Interviewer: What is the target?

Designer: A metal-binding protein from Alphaproteobacteria, possibly just one domain of it. The site combines a helical surface with neighbouring loops.

Interviewer: The target sequence is MAAPGVTVFVCVSCRDGGDADMRPGALLLEALRARLTERKLDIAVEPVECLAVCKRPATVAFAGDGKWTYVIGDLDGGVHVDELIDSAQSFAATDNGIVAWKDRPACFKKGVVSRTPPLR

The starting binder, a nanobody numbered sequentially along its chain, is EVQLVESGGGLVQAGGSLRLSCAASGRTSSIFPMGWFRQAPGKERTFVARILVVVGSTYYADSVKGRFTISRDNAKNTVYLQMNSLKPEDTAIYYCAALAKDSSGEWKTYWGQGTQVTVSS

Modelled complex:
């Protein structure tokens, strides 16, 4: 199998106004995995302890070999799960990680915190 | 702002069953998970079960797996906890909880007032 065209890193550590047992990022990770299984999609989704965007939870990063890395905040697992999966698929389909604005769902527009060039 | 009201608690003999209900009102469109916690006398509040609204994924504490079932009626914004094969150690105040963004966009945990469940031997 070829290397995955995207890895979605989900910040699971950030808390904002809630108890430890209901962290938005940890729940987003679970929702993503459940929906990916239901849709029969093989997208790599991994937890991370922190993406340094704790004022805008939930947050993820899209990464891939040779691609720009995007950090996205303000994600809501009650609303954005399918859009986020669609965004990851679009990211994976690019050579360099840059998805045309017209192909971005709402979660992949105003919620973008940063993008970082690939190594090399 | 989300308001949660529990019902269905009571006294039951060991081996019996109860069904708890939690009705949500207010800004319910942004509720992400809903779930149940319980607090036995003199102990900390502990997790029992929760359900993710969008995907229907459920998760249970080990102590209740196979005996308790969480479900949701989306039309009524109501979550249920079916408790079977009850044991004296299930005696506690059961609290409904929900995680949602408030009007400022910040995540907040909302709690109900609790309903007493007592399991006699």
């Amino acid at each position: 199998m070829a290397a995955p065209g995207v890895t979605v890193f989900v910040c699971v550590s950030c808390r904002d106004g809630g108890d430890a047992d209901m962290r938005p990022g940890a729940l987003l990770l679970e929702a993503l995995r459940a929906r990916l299984t239901e849709r029969k999609l093989d997208i790599a989704v991994e937890p991370v302890e922190c993406l340094a965007v704790c004022k805008r939870p939930a947050t993820v990063a899209f990464a891939g070999d040779g691609k720009w890395t995007y950090v996205i905040g303000d994600l809501d697992g009650g609303v954005h799960v399918d859009e986020l999966i669609d965004s990851a698929q679009s990211f994976a389909a690019t050579d360099n990680g840059i998805v045309a604005w017209k192909d971005r769902p709402a979660c992949f527009k105003k919620g973008v915190v940063s993008r970082t060039p690939p190594l090399r | 702002e989300v308001q949660l009201v529990e019902s269905g608690g009571g006294l039951v003999q060991a081996g019996g069953s109860l069904r708890l209900s939690c009705a949500a009102s207010g800004r319910t469109s942004s509720i992400f998970p809903m779930g149940w916690f319980r607090q036995a006398p003199g102990k900390e509040r502990t997790f029992v079960a929760r359900i993710l609204v969008v995907v229907g994924s459920t998760y249970y504490a080990d102590s209740v797996k196979g005996r308790f079932t969480i479900s949701r009626d989306n039309a009524k914004n109501t979550v249920y906890l079916q408790m079977n094969s009850l044991k004296p150690e299930d005696t506690a105040i059961y609290y409904c909880a929900a995680l949602a963004k408030d009007s400022s966009g910040e995540w907040k945990t909302y709690w109900g007032q609790g309903t007493q469940v007592t399991v006699s031997s």

How should I take the results?

Designer: Every structure and outcome is computed, with nothing measured experimentally. Each trial mutates the baseline, the best binder so far.

Interviewer: Does L52T/K108Y favour or disfavour binding?

Designer: It is predicted to disfavour binding strongly. L52 in CDR2 rests on the target's helical L27, E30 and A31, while K108 in CDR3 has no steady contact. The variant finds no reliable pose, perhaps because threonine is too small and polar for that patch.

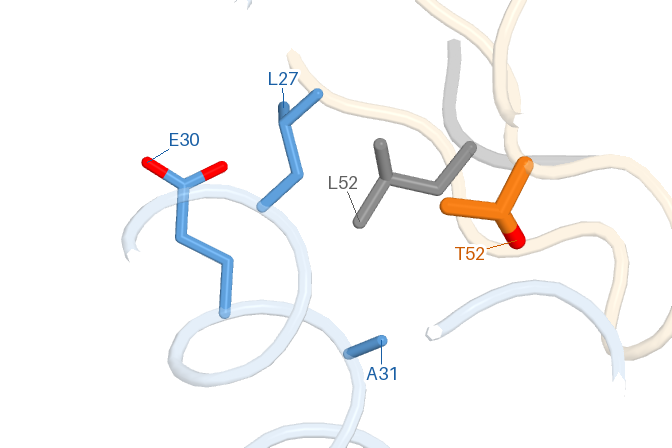
L52T beside target L27, E30 and A31, with the old side chain gray, the new orange and the target blue. Only one of the repeated predictions is pictured each time, with dashes for its possible hydrogen bonds; the description keeps to bonds found in a majority of the models.

Interviewer: How does binding shift, if at all, with F32I?

Designer: Sharply downward, in the prediction. F32 in CDR1 lies against target L27, L28, A31, G77 and G78. With isoleucine, placement becomes uncertain, suggesting that bridging helix and loop takes a broad, flat ring.

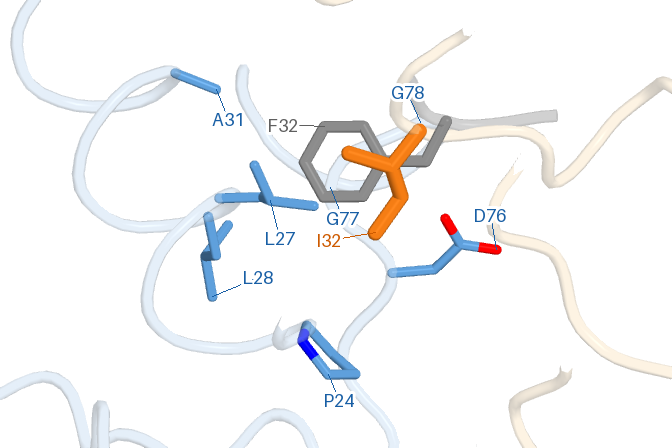
F32I with target L27, L28, A31, G77 and G78.

Interviewer: Is F32G/A98Y likely to make the binder stickier?

Designer: No, it is expected to be far less sticky, with no dependable pose. Glycine removes that same ring, while tyrosine adds bulk where CDR3's A98 only grazes target M22. Either could contribute.

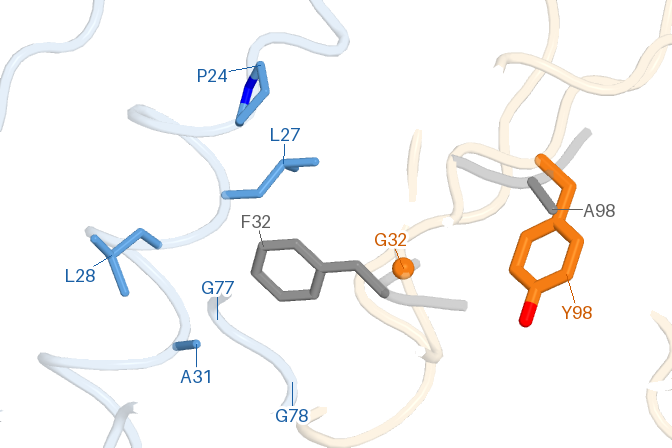
F32G/A98Y with target P24, L27, L28 and G78.

Interviewer: Would L52G/T109V count as affinity-maturing?

Designer: No, predicted affinity erodes badly, and docking is uncertain. Glycine leaves no side chain to cover target L27 and A31. That seems the likelier cause, since CDR3's T109 just brushes target M22, but the mutations come together.

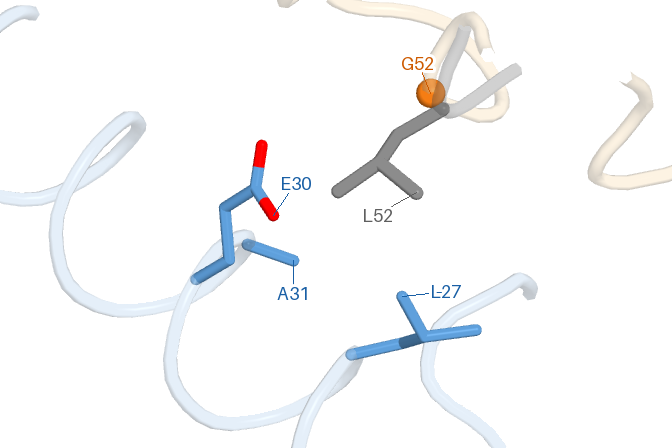
L52G overlaid on the baseline pose, near target L27, E30 and A31.

Interviewer: Does S30R/L99W favour binding?

Designer: It heavily disfavours modelled binding. S30 in CDR1 skims target D76, and L99 in CDR3 sits against target M22 and P24. Arginine could in principle pair with the aspartate, but no convincing complex emerges. Tryptophan may crowd the leucine's space.

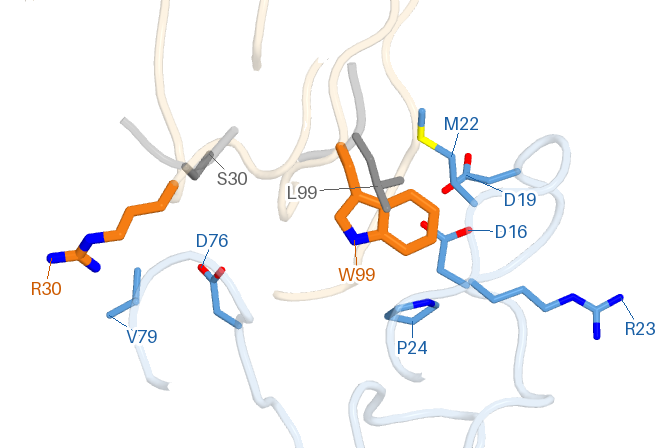
S30R/L99W with target M22, P24 and D76.

Interviewer: Which way does V54S/A97D move binding?

Designer: Far downward, by prediction, leaving the pose unresolved. Serine replaces CDR2's nonpolar contact with target G78. Aspartate puts a charge where CDR3's A97 lightly meets target M22, which could be costly if buried.

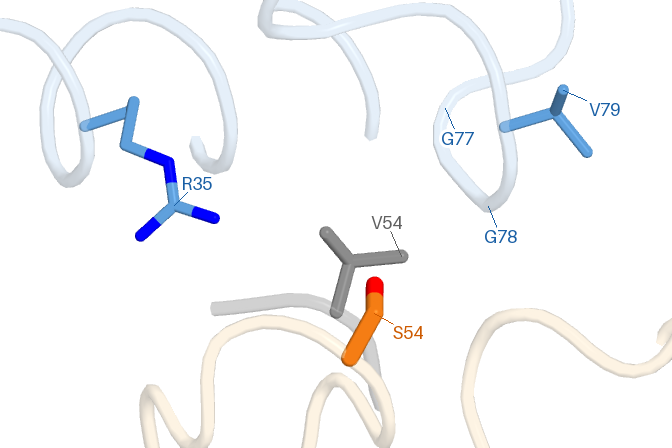
V54S overlaid on the baseline pose, near target R35 and G78.

Interviewer: Would W107N/T109R make it stickier?

Designer: No, much less sticky in the model, with no trustworthy placement. W107 in CDR3 covers target P24, P57 and D76 and hydrogen-bonds to the P57 backbone. Asparagine probably cannot replace that surface, though arginine near target M22 may also interfere.

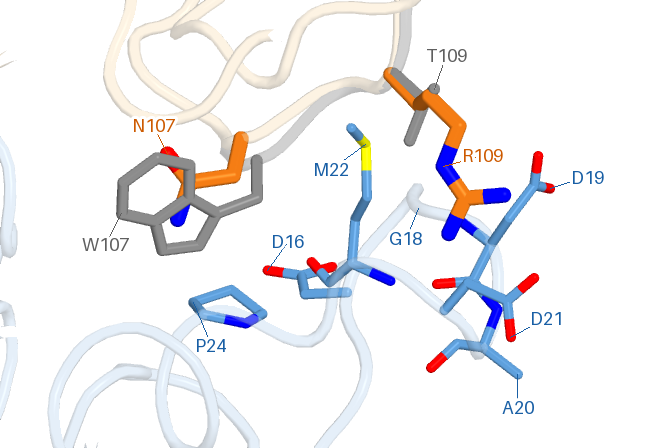
W107N/T109R overlaid on the baseline pose, near target D19, M22 and P24.

Interviewer: Does K101F mature affinity?

Designer: No, computed affinity falls steeply. K101 in CDR3 hydrogen-bonds to the backbone of target D74. Phenylalanine's side chain cannot donate such a bond, which may be why the binder no longer settles into a clear position.

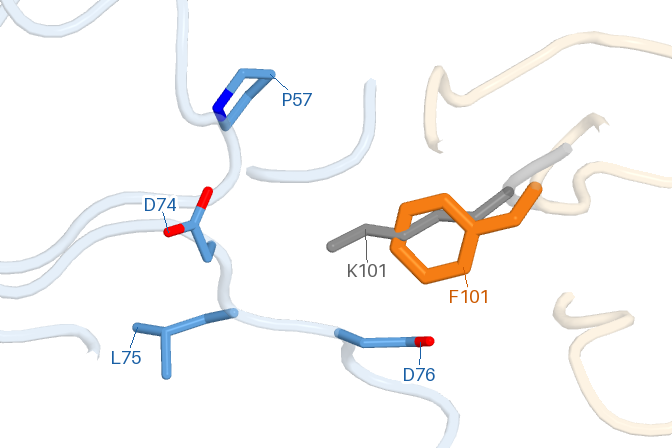
K101F overlaid on the baseline pose, near target D74 and D76.

Interviewer: Is F32Q/S57K favourable or unfavourable?

Designer: Very unfavourable for predicted binding. Glutamine puts a polar group against target L27 and L28. Lysine replaces CDR2's S57, which hydrogen-bonds to target E30. Despite that possible charge pairing, no firm pose appears, and the starting design remains the baseline.

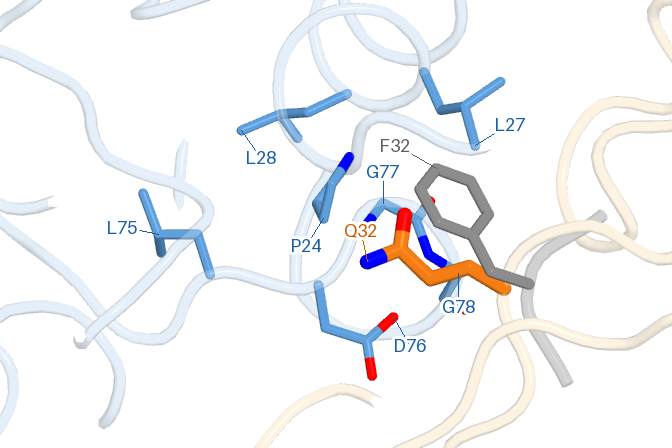
F32Q with target L27, L28, G77 and G78.

Interviewer: How does binding shift with V54L?

Designer: Upward, in the prediction. Valine touches target G78, whereas leucine reaches target V81. The longer side chain plausibly finds a better hydrophobic partner, even though binder F32 loses contact with target A31. This becomes the baseline.

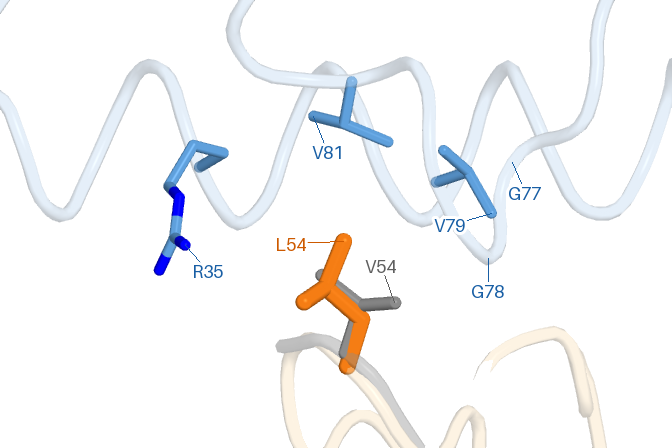
V54L with target G78 and V81.

Interviewer: Is F32Y/L52N likely to be stickier?

Designer: No, it is expected to be much less sticky, and its placement is doubtful. Binder F32 now rests on target P24, L27, G77 and G78, and binder L52 on the helix. Both mutations add polar groups to largely nonpolar contacts, so I cannot tell whether tyrosine alone is tolerated.

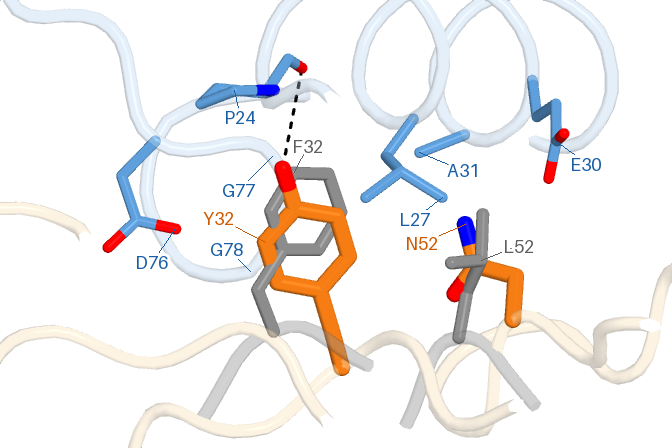
F32Y/L52N with target L27, E30, A31 and G78.

Interviewer: Would V55A be affinity-maturing?

Designer: No, modelled affinity drops substantially. V55 in CDR2 leans on target A31 and A34, and alanine yields no credible pose. Those small target residues presumably need the binder to supply the bulk.

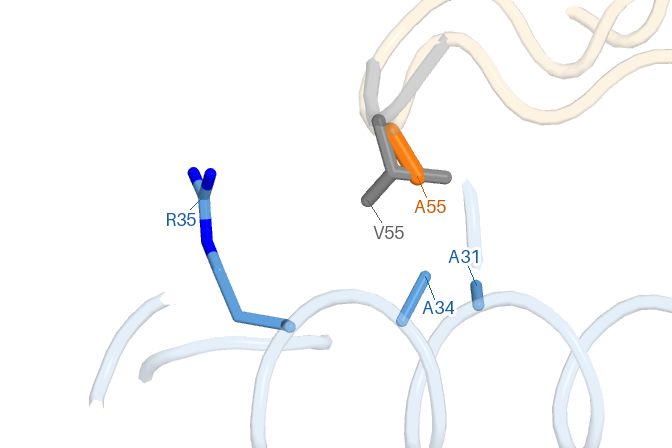
V55A overlaid on the baseline pose, near target A31, A34 and R35.

Interviewer: Does L52I/E106R favour or disfavour binding?

Designer: It favours predicted binding and becomes the baseline. Isoleucine keeps leucine's contacts with target L27, E30 and A31, while CDR3's position 106 has no steady contact before or after. Binder F47, R50 and L99 pick up target D21, L27 and P24, respectively, while binder L99 loses target D16 and binder W111 loses target D19. The fit may shift subtly, but neither mutation can take sole credit.

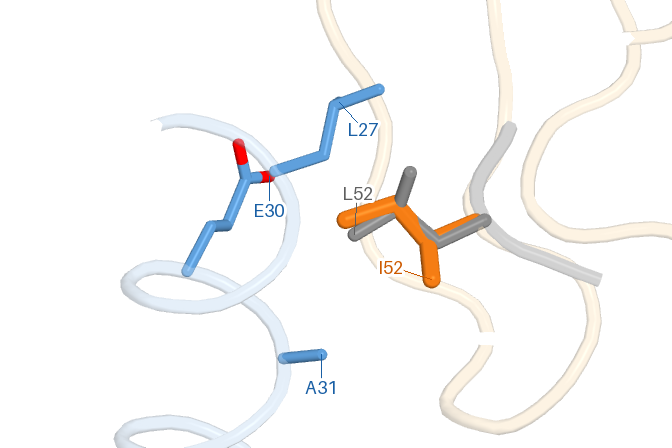
L52I with target L27, E30 and A31.

Interviewer: What happens to binding with P33W/L54S?

Designer: It is predicted to fall a long way, without a settled pose. P33 in CDR1 nestles against target M22 and L27, where tryptophan may not fit. Serine also gives up leucine's hydrophobic reach to target V81.

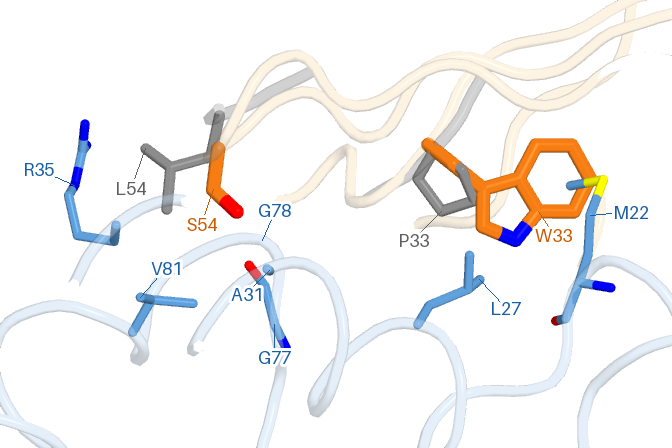
P33W/L54S overlaid on the baseline pose, near target M22, L27 and V81.

Interviewer: Would L54I/K101D make the binder stickier?

Designer: No, far less sticky by prediction, with uncertain docking. Isoleucine branches earlier than leucine and may miss target V81. Aspartate removes lysine's donor to the target D74 backbone and brings negative charge near an acidic loop. Either could be responsible.

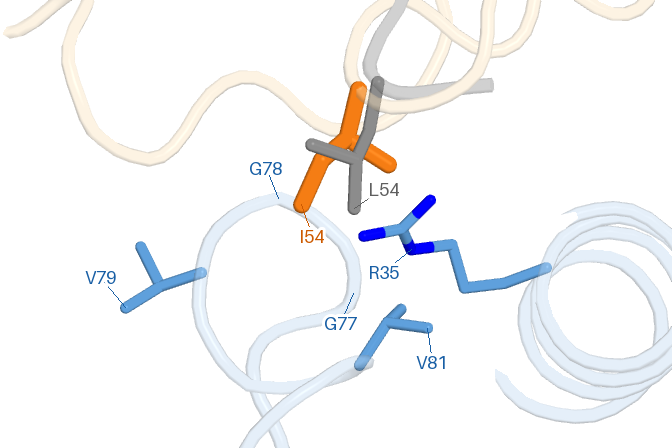
L54I with target G78 and V81.

Interviewer: Which design is best overall?

Designer: The one carrying L52I/V54L/E106R. Its predicted binding is far better than the start's, though its modelled interface is only moderately confident.

Its sequence is EVQLVESGGGLVQAGGSLRLSCAASGRTSSIFPMGWFRQAPGKERTFVARIIVLVGSTYYADSVKGRFTISRDNAKNTVYLQMNSLKPEDTAIYYCAALAKDSSGRWKTYWGQGTQVTVSS

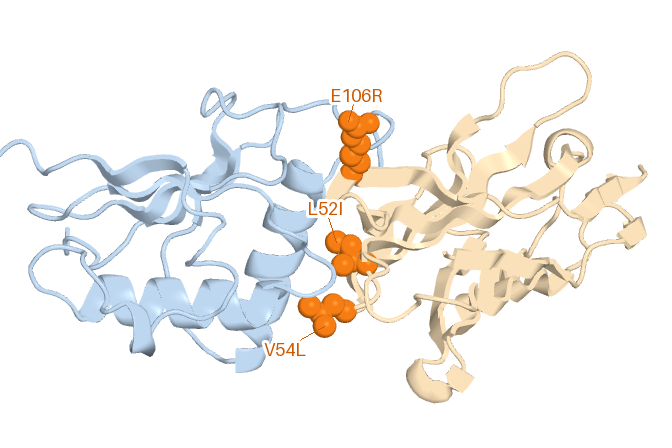
The final complex, with the target pale blue, the binder pale orange and side chains differing from the start as orange spheres.

Interviewer: So what does this target want from a binder?

Designer: The predictions favour nonpolar coverage of the target helix by binder F32, P33, I52 and V55, with leucine at 54 reaching target V81. Binder L99 and W107 cover the target around P24, and framework F37 and F47 meet its neighbouring loop. The polar anchors are binder R50, salt-bridged to target E30, S57, hydrogen-bonded to the same glutamate, and K101 and W107, bonded to target backbone.

The clearest things to avoid are losing the ring at 32, shrinking V55 and replacing K101 with phenylalanine. The paired mutations also caution, less conclusively, against small or polar residues at 52 and 54, tryptophan at 33 or 99, and giving up W107.